The target was a bacterial inosine-5'-monophosphate dehydrogenase, or possibly one domain of it: MMCPVCGYDNLPGEEMCASCLQPLTQLDEPQPRDPLSEALMRTEVRELRPQKPITVLPTTSVRDAIRRMVEFSIGAVLVVNESGQLVGIFSERDVLMRVVGLHEQFENLPVSLFMTPNPEGVKDDHSVLFAVHKMDAGDYRHLPVVRDCKPLGVISARDILRFITNHL

The starting binder was a 120-residue nanobody: QVQLQESGGGLVQAGGSLRLSCAASGSIFSIKLVDWDRQAPGKQRELVATINNIGVTAYADSVKGRFTISRDNAKNTVYLQMNSLKPEDTAVYYCNAFIKTLSGIEGFYWGQGTQVTVSS

Modelled complex:
Amino acid sequence: MMCPVCGYDNLPGEEMCASCLQPLTQLDEPQPRDPLSEALMRTEVRELRPQKPITVLPTTSVRDAIRRMVEFSIGAVLVVNESGQLVGIFSERDVLMRVVGLHEQFENLPVSLFMTPNPEGVKDDHSVLFAVHKMDAGDYRHLPVVRDCKPLGVISARDILRFITNHL
Amino acid sequence: QVQLQESGGGLVQAGGSLRLSCAASGSIFSIKLVDWDRQAPGKQRELVATINNIGVTAYADSVKGRFTISRDNAKNTVYLQMNSLKPEDTAVYYCNAFIKTLSGIEGFYWGQGTQVTVSS
């Protein structure tokens, strides 16, 4: 039985998904559901229309990465290698949490020092509910949308909140 | 409860080598970033070398090719191998680190420093 949240193929009769710990009994039994829960389960990530990713190389300086975030009014940039494969994410939180307290030379250092390496992402055909679970479980505010190890876009907590607001 | 302890400093003649160690102890889940800084008398503190949790490094131009930063995650220890030492390398060397604790809290920690003196 495929978990509707993460897509892991579970044995029939399992009470929880072996991969993501989603309760499967709520999916197998008749249960009252509200319209928001149903919408989250049936809506794919692509329907949020993820923003085109702003990307940088691992060798890009912190200064230039921050300039990109400011220029495009975005909270994170994706770090891709020369083959275009996603290798990291560098966010406003990384600036505040890791860069504050370093001395004046930090801005010339490469983003690969400060990025979150090998970030968890979602596919564009994953449910919005799966994306919400990923953000909550990992305390992430941005998720890359990936296909074949390459970024297609980024979704944010704000994008999720906008979707939720439109369904209240 | 996390503490950083530097060791390995001392007096060495120009051209010699030293290896500094920065050992982290306490309730450590991961050491995400470690810097070695130095401060000579009357000078501003400067970054010497840095290493993150996936082995990416950076060095000040003044030490490139002479100093090497490395880490041993099993021992929660970061090393600074200093070769071809010059009198200009004389300073107090500090380690500082961004560490995630076992409780999940992330924060900065600083050592108290170790003196390196390079005589001509």
């Amino acid at each position: 039985m495929m978990c509707p949240v993460c897509g892991y193929d579970n044995l029939p009769g399992e009470e929880m998904c072996a991969s993501c710990l989603q309760p499967l009994t709520q999916l197998d039994e008749p249960q009252p559901r509200d319209p928001l829960s149903e919408a989250l389960m049936r809506t794919e990530v692509r329907e949020l229309r993820p923003q085109k990713p702003i990307t940088v190389l691992p060798t890009t300086s912190v200064r230039d990465a921050i300039r990109r975030m400011v220029e495009f009014s975005i909270g994170a940039v994706l770090v891709v290698n020369e083959s275009g494969q996603l290798v990291g994410i560098f966010s406003e939180r990384d600036v505040l949490m890791r860069v504050v307290g370093l001395h004046e030379q930090f801005e010339n250092l490469p983003v690969s020092l400060f990025m979150t390496p090998n970030p968890e992402g979602v596919k564009d055909d994953h449910s919005v509910l799966f994306a919400v679970h990923k953000m909550d479980a990992g305390d992430y505010r941005h998720l890359p949308v990936v296909r074949d190890c390459k970024p297609l876009g980024v979704i944010s907590a704000r994008d999720i909140l906008r979707f939720i607001t439109n369904h209240l | 409860q996390v503490q950083l302890q530097e060791s390995g400093g001392g007096l060495v003649q120009a051209g010699g080598s030293l290896r500094l160690s920065c050992a982290a102890s306490g309730s450590i889940f991961s050491i995400k970033l470690v810097d070695w800084d130095r401060q000579a008398p009357g000078k501003q503190r400067e970054l010497v070398a840095t290493i993150n949790n996936i082995g990416v490094t950076a060095y000040a131009d003044s030490v490139k090719g002479r100093f090497t930063i490395s880490r041993d995650n099993a021992k929660n220890t970061v090393y600074l191998q200093m070769n071809s030492l010059k009198p200009e390398d004389t300073a107090v060397y500090y380690c500082n680190a961004f560490i995630k604790t076992l409780s999940g809290i992330e924060g900065f920690y600083w050592g108290q420093g170790t003196q390196v003196t390079v005589s001509s």

The site combined helical target residues, including R93, M97, R98 and S112 to F114, with loop residues such as L102, H103 and P117, a largely nonpolar surface with basic groups among it. Numbering runs sequentially along each chain, not by an antibody scheme. All structures and changes in binding were computed, not measured. Each variant was made from the best design so far, the incumbent, and compared with it.

For N52D, in CDR2, predicted affinity was much lower than the starting design's. The asparagine had hydrogen-bonded to the backbone of target S112 and L113 and rested against L113; the variant could not be placed reliably. Aspartate keeps the shape but cannot donate a hydrogen bond, and its charge was probably unwelcome there.

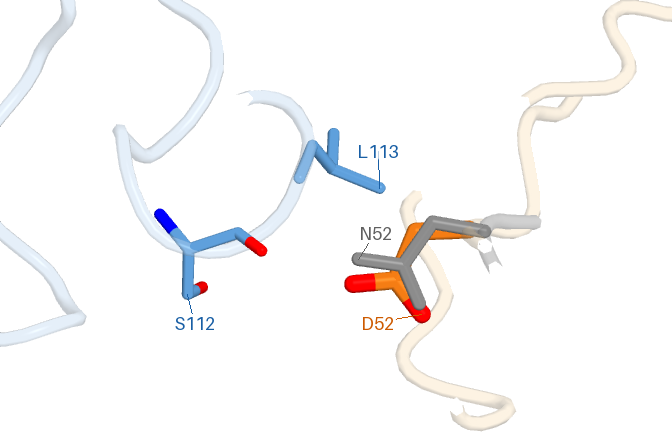
N52D laid onto the earlier design's pose near target S112 and L113, with the old side chain gray, the new one orange and target residues blue. Here and below, any dashes link polar atoms that lie close in one sampled model; the text counts only contacts that most of the models share.

D35E, in CDR1, gave a binder likely on par with the incumbent and was not kept. The aspartate had grazed target H103, and the longer glutamate grazed L102 instead, trading one marginal contact for another.

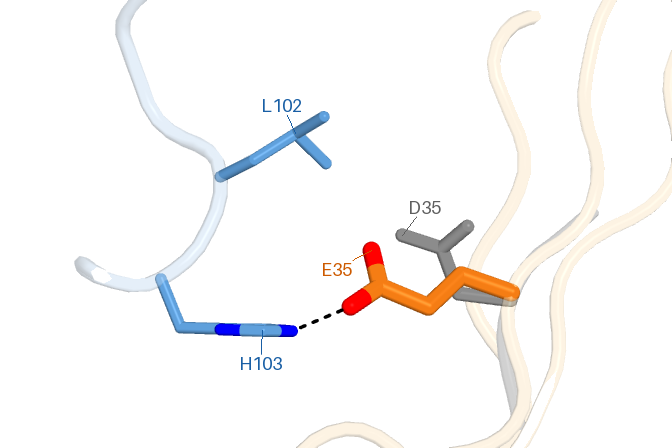
D35E with target L102 and H103.

F108E, in CDR3, had essentially no predicted effect, so the incumbent stayed. The phenylalanine had only brushed target M97, R98 and V100, and glutamate found no lasting partner, even in R98. The ring had apparently contributed little.

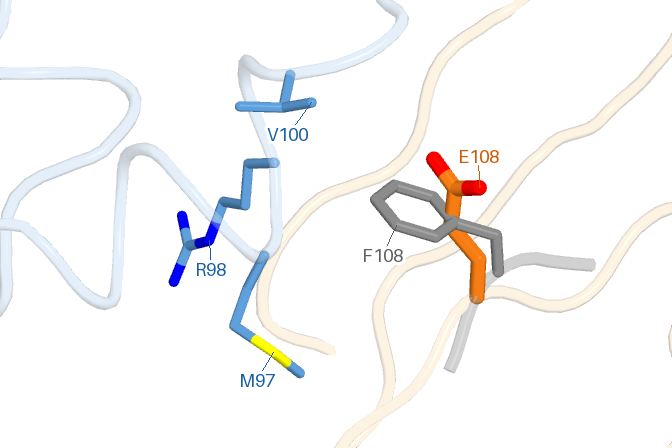
F108E with target M97, R98 and V100.

With I54N, in CDR2, the target was expected to be held far more weakly. Isoleucine had lain against target P117, and no dependable arrangement emerged with asparagine. A proline ring offers a nonpolar face, which a short amide presumably covered poorly.

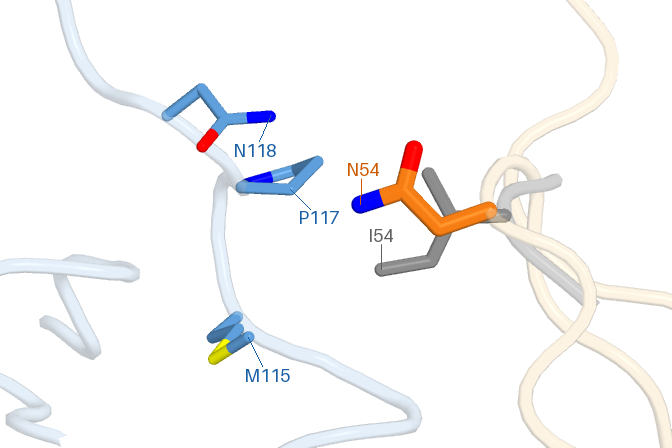
I54N with target M115, P117 and N118.

For N52A+F98Y, predicted affinity fell steeply. Alanine removed the amide that had bonded to the target backbone, while tyrosine added a hydroxyl to the CDR3 ring that had leaned on target M97. The complex was too uncertain to read, and the blame could not be divided.

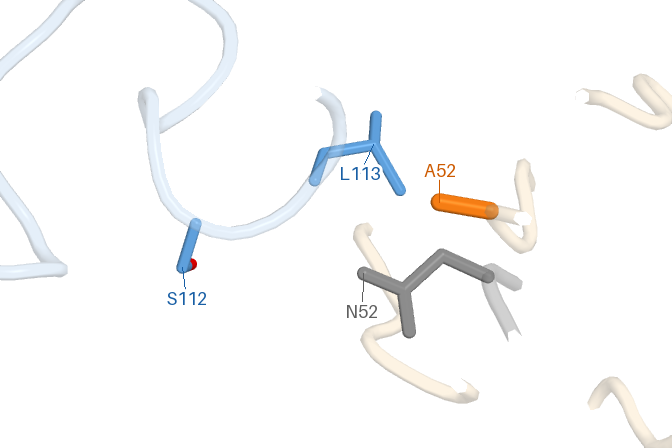
N52A with target S112 and L113.

Between the incumbent and L33F, the prediction favored the incumbent by a wide margin. This CDR1 leucine had sat against target F114. An aromatic partner might seem a natural match, but the variant had no trustworthy placement; perhaps the ring was too bulky.

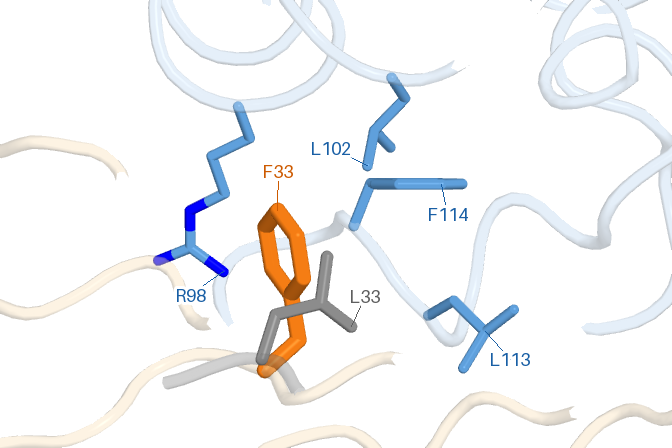
L33F laid onto the earlier design's pose, with target R98, L102, L113 and F114.

Predicted affinity for L33F+I54A was also much lower. The mutations enlarged the side chain facing target F114 and trimmed the one facing P117, leaving the docking uncertain. Since L33F alone had fared similarly, this said little about alanine.

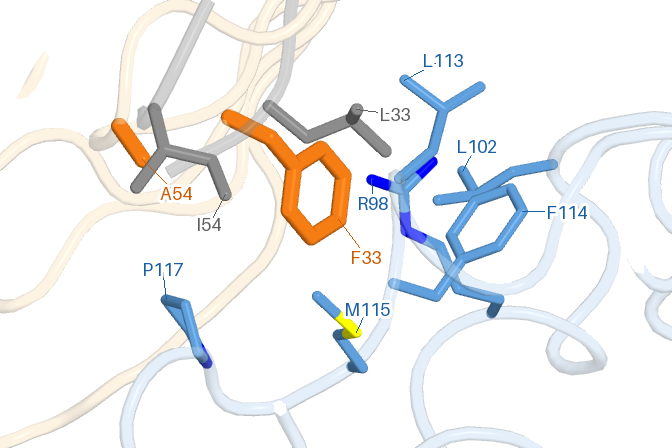
L33F+I54A with target R98, L102, L113, F114, M115 and P117.

F98L gave a binder likely looser than the incumbent. Phenylalanine had covered target M97, and with leucine the binding geometry was unresolved. Methionine often sits well against aromatic rings, so greasiness alone may not have sufficed.

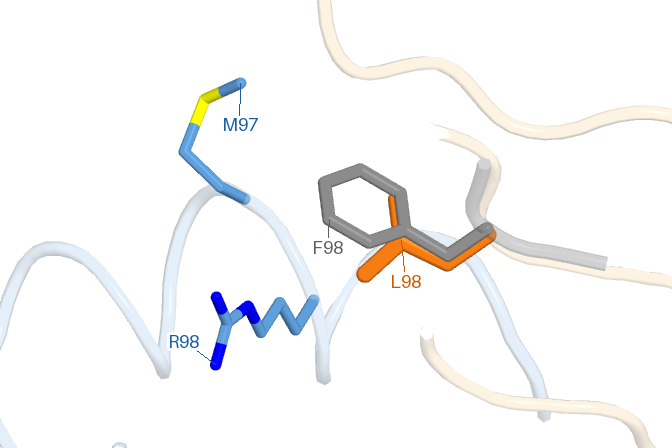
F98L with target M97 and R98.

E106W, in CDR3, was computed to be strongly unfavorable. The glutamate had formed a salt bridge with target R93, and the variant settled into no convincing complex. Tryptophan can stack on arginine, but here it evidently could not replace the charge pairing, and its bulk may have added to the cost.

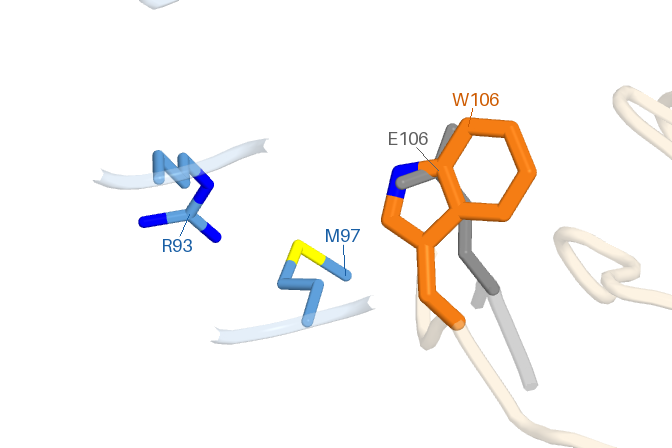
E106W with target R93 and M97.

Adopting I54M was predicted to weaken the hold on the target greatly. Methionine preserved the nonpolar character facing target P117, yet the model could not position the binder with any assurance. That suggested isoleucine's compact, branched shape mattered too.

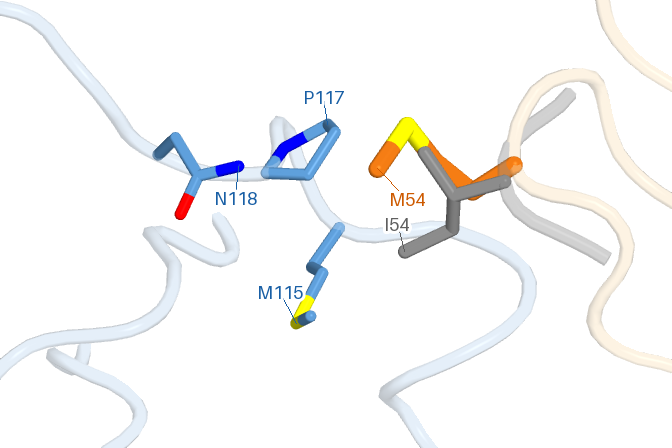
I54M with target M115, P117 and N118.

For F108H, predicted affinity rose, and this variant became the incumbent. Where phenylalanine had merely skimmed the surface, histidine hydrogen-bonded to the backbone of target M97. Its ring can donate a hydrogen bond, unlike phenylalanine or glutamate, which plausibly explained the gain.

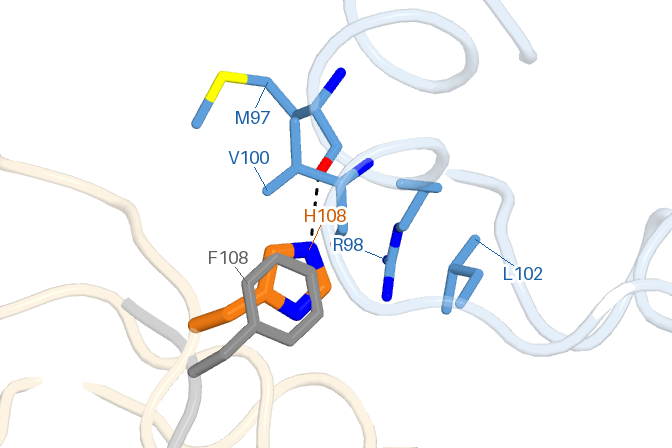
F108H with target M97, R98, V100 and L102.

Of the new incumbent and L33I, the incumbent was the better predicted binder. Isoleucine kept the contact with target F114 and also reached L113, so the contacts did not explain the loss. Alongside L33F, the result hinted at a space that suited leucine's particular shape.

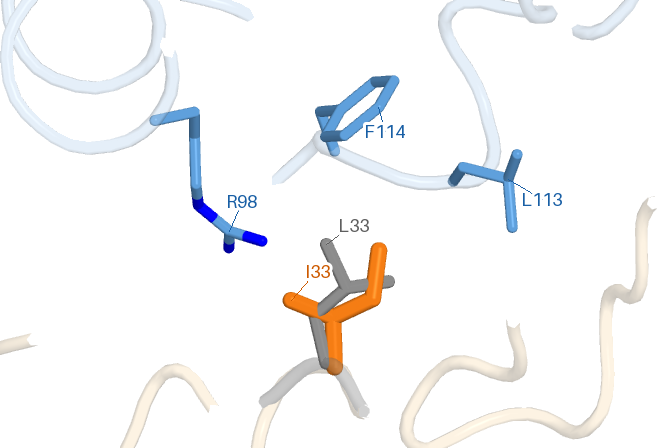
L33I with target R98, L113 and F114.

Predicted affinity for I54Q was lower than the incumbent's. Glutamine still lay against target P117, and elsewhere the binder's H108 gained contact with target R98, but that was not enough. As with asparagine and methionine, a side chain lacking isoleucine's nonpolar branch seemed a poorer fit.

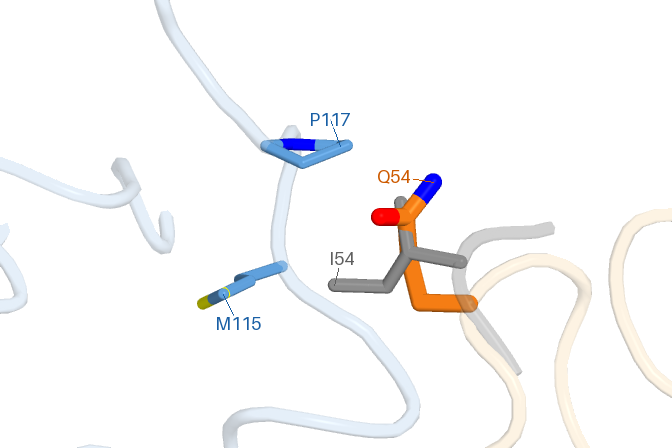
I54Q with target M115 and P117.

H108I yielded a binder likely looser than the incumbent, so histidine stayed. Isoleucine nestled against target L102 but gave up the hydrogen bond to the M97 backbone. This supported the idea that the polar bond was worth more here than nonpolar contact.

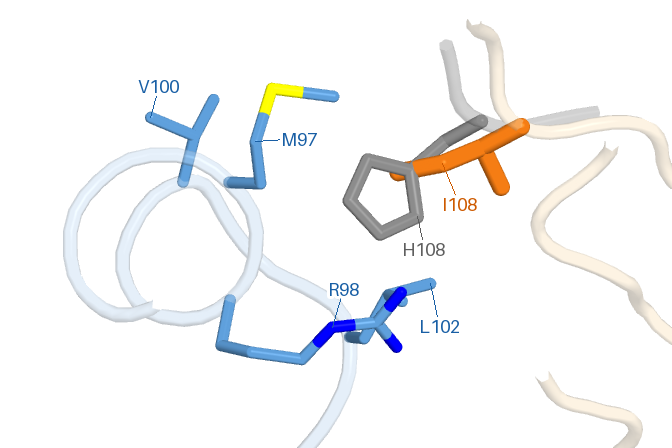
H108I with target M97, R98, V100 and L102.

S30E+G55D, in CDR1 and CDR2 respectively, was predicted to be favorable and was carried forward. Neither position touched the target consistently, before or after, so contacts offered no explanation. The added negative charge might have complemented the site's arginines at a distance, or the loops might have shifted, but neither mutation could be credited alone.

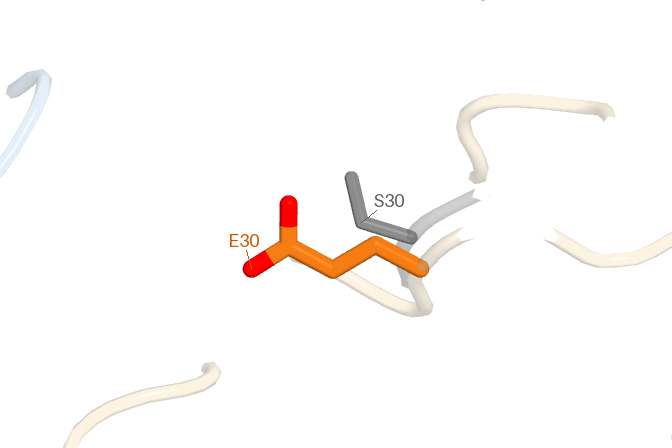
S30E, with no target residue close enough to be drawn.

With N53Q, in CDR2, the target was expected to be held more tightly, and the variant took over as incumbent. Asparagine had scarcely reached target P117, whereas glutamine lay properly against it. The extra methylene probably supplied the reach, adding to the cover from the binder's I54.

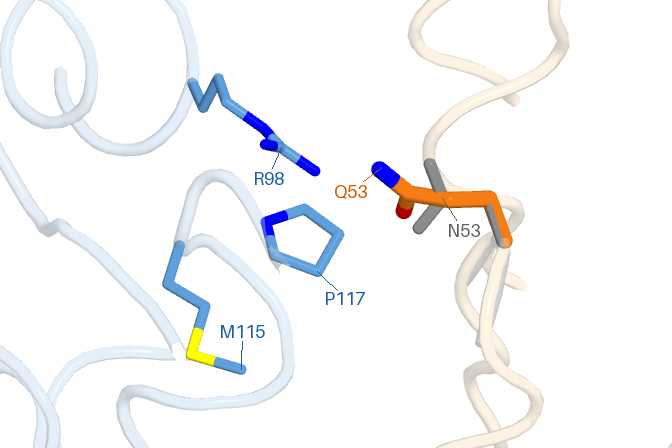
N53Q with target R98, M115 and P117.

For N52L, predicted affinity dropped sharply, and the incumbent stood. Leucine is close to asparagine in size and might have suited target L113, but it cannot hydrogen-bond to the backbone of S112 and L113, and no credible binding mode emerged. Taken with N52D, this pointed to a need for the neutral amide.

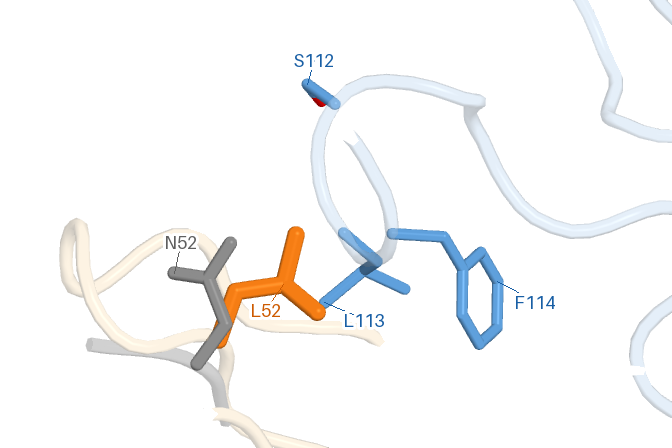
N52L laid onto the earlier design's pose, with target S112, L113 and F114.

The best design overall carried S30E+N53Q+G55D+F108H and was predicted to bind far better than the start, although its modelled interface was only moderately certain: QVQLQESGGGLVQAGGSLRLSCAASGSIFEIKLVDWDRQAPGKQRELVATINQIDVTAYADSVKGRFTISRDNAKNTVYLQMNSLKPEDTAVYYCNAFIKTLSGIEGHYWGQGTQVTVSS

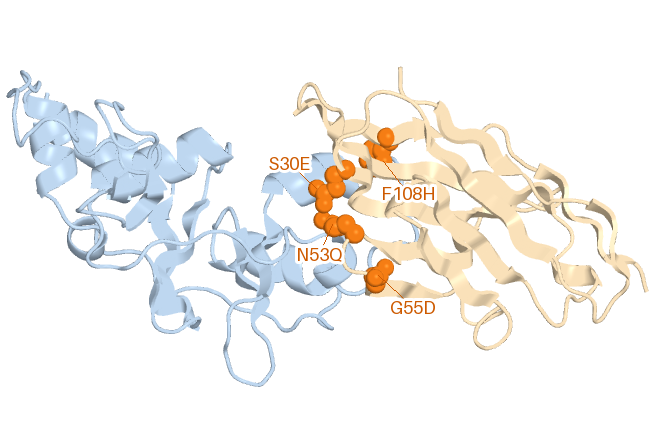
The whole final complex, with the target pale blue, the binder pale orange and side chains that differ from the start shown as orange spheres.

Taken together, the predictions favored close-fitting nonpolar side chains combined with hydrogen bonds to the target's backbone. On the binder, that meant leucine at 33 against target L113 and F114, phenylalanine at 98 against M97 and R98, and isoleucine at 54 with glutamine at 53 over P117. The polar anchors were asparagine at 52 for the backbone of target S112 and L113, histidine at 108 for the backbone of M97, and glutamate at 106 for R93.

Around these, the final model placed the binder's T50 and V56 against target L113, its L47 against L109 and its W110 against L102, though none of the four was varied. The binder's D35 hydrogen-bonded to target H103, but glutamate had done about as well earlier. Acidic residues at binder positions 30 and 55 were favored as a pair, for unclear reasons.

The predictions argued against charging or removing the amide at 52, replacing the acid at 106 with a bulky ring, or exchanging the rings at 98 and 108 for aliphatic side chains. They also disfavored polar residues at 54, and even conservative-looking swaps at 33 and 54, where shape appeared to matter alongside hydrophobicity.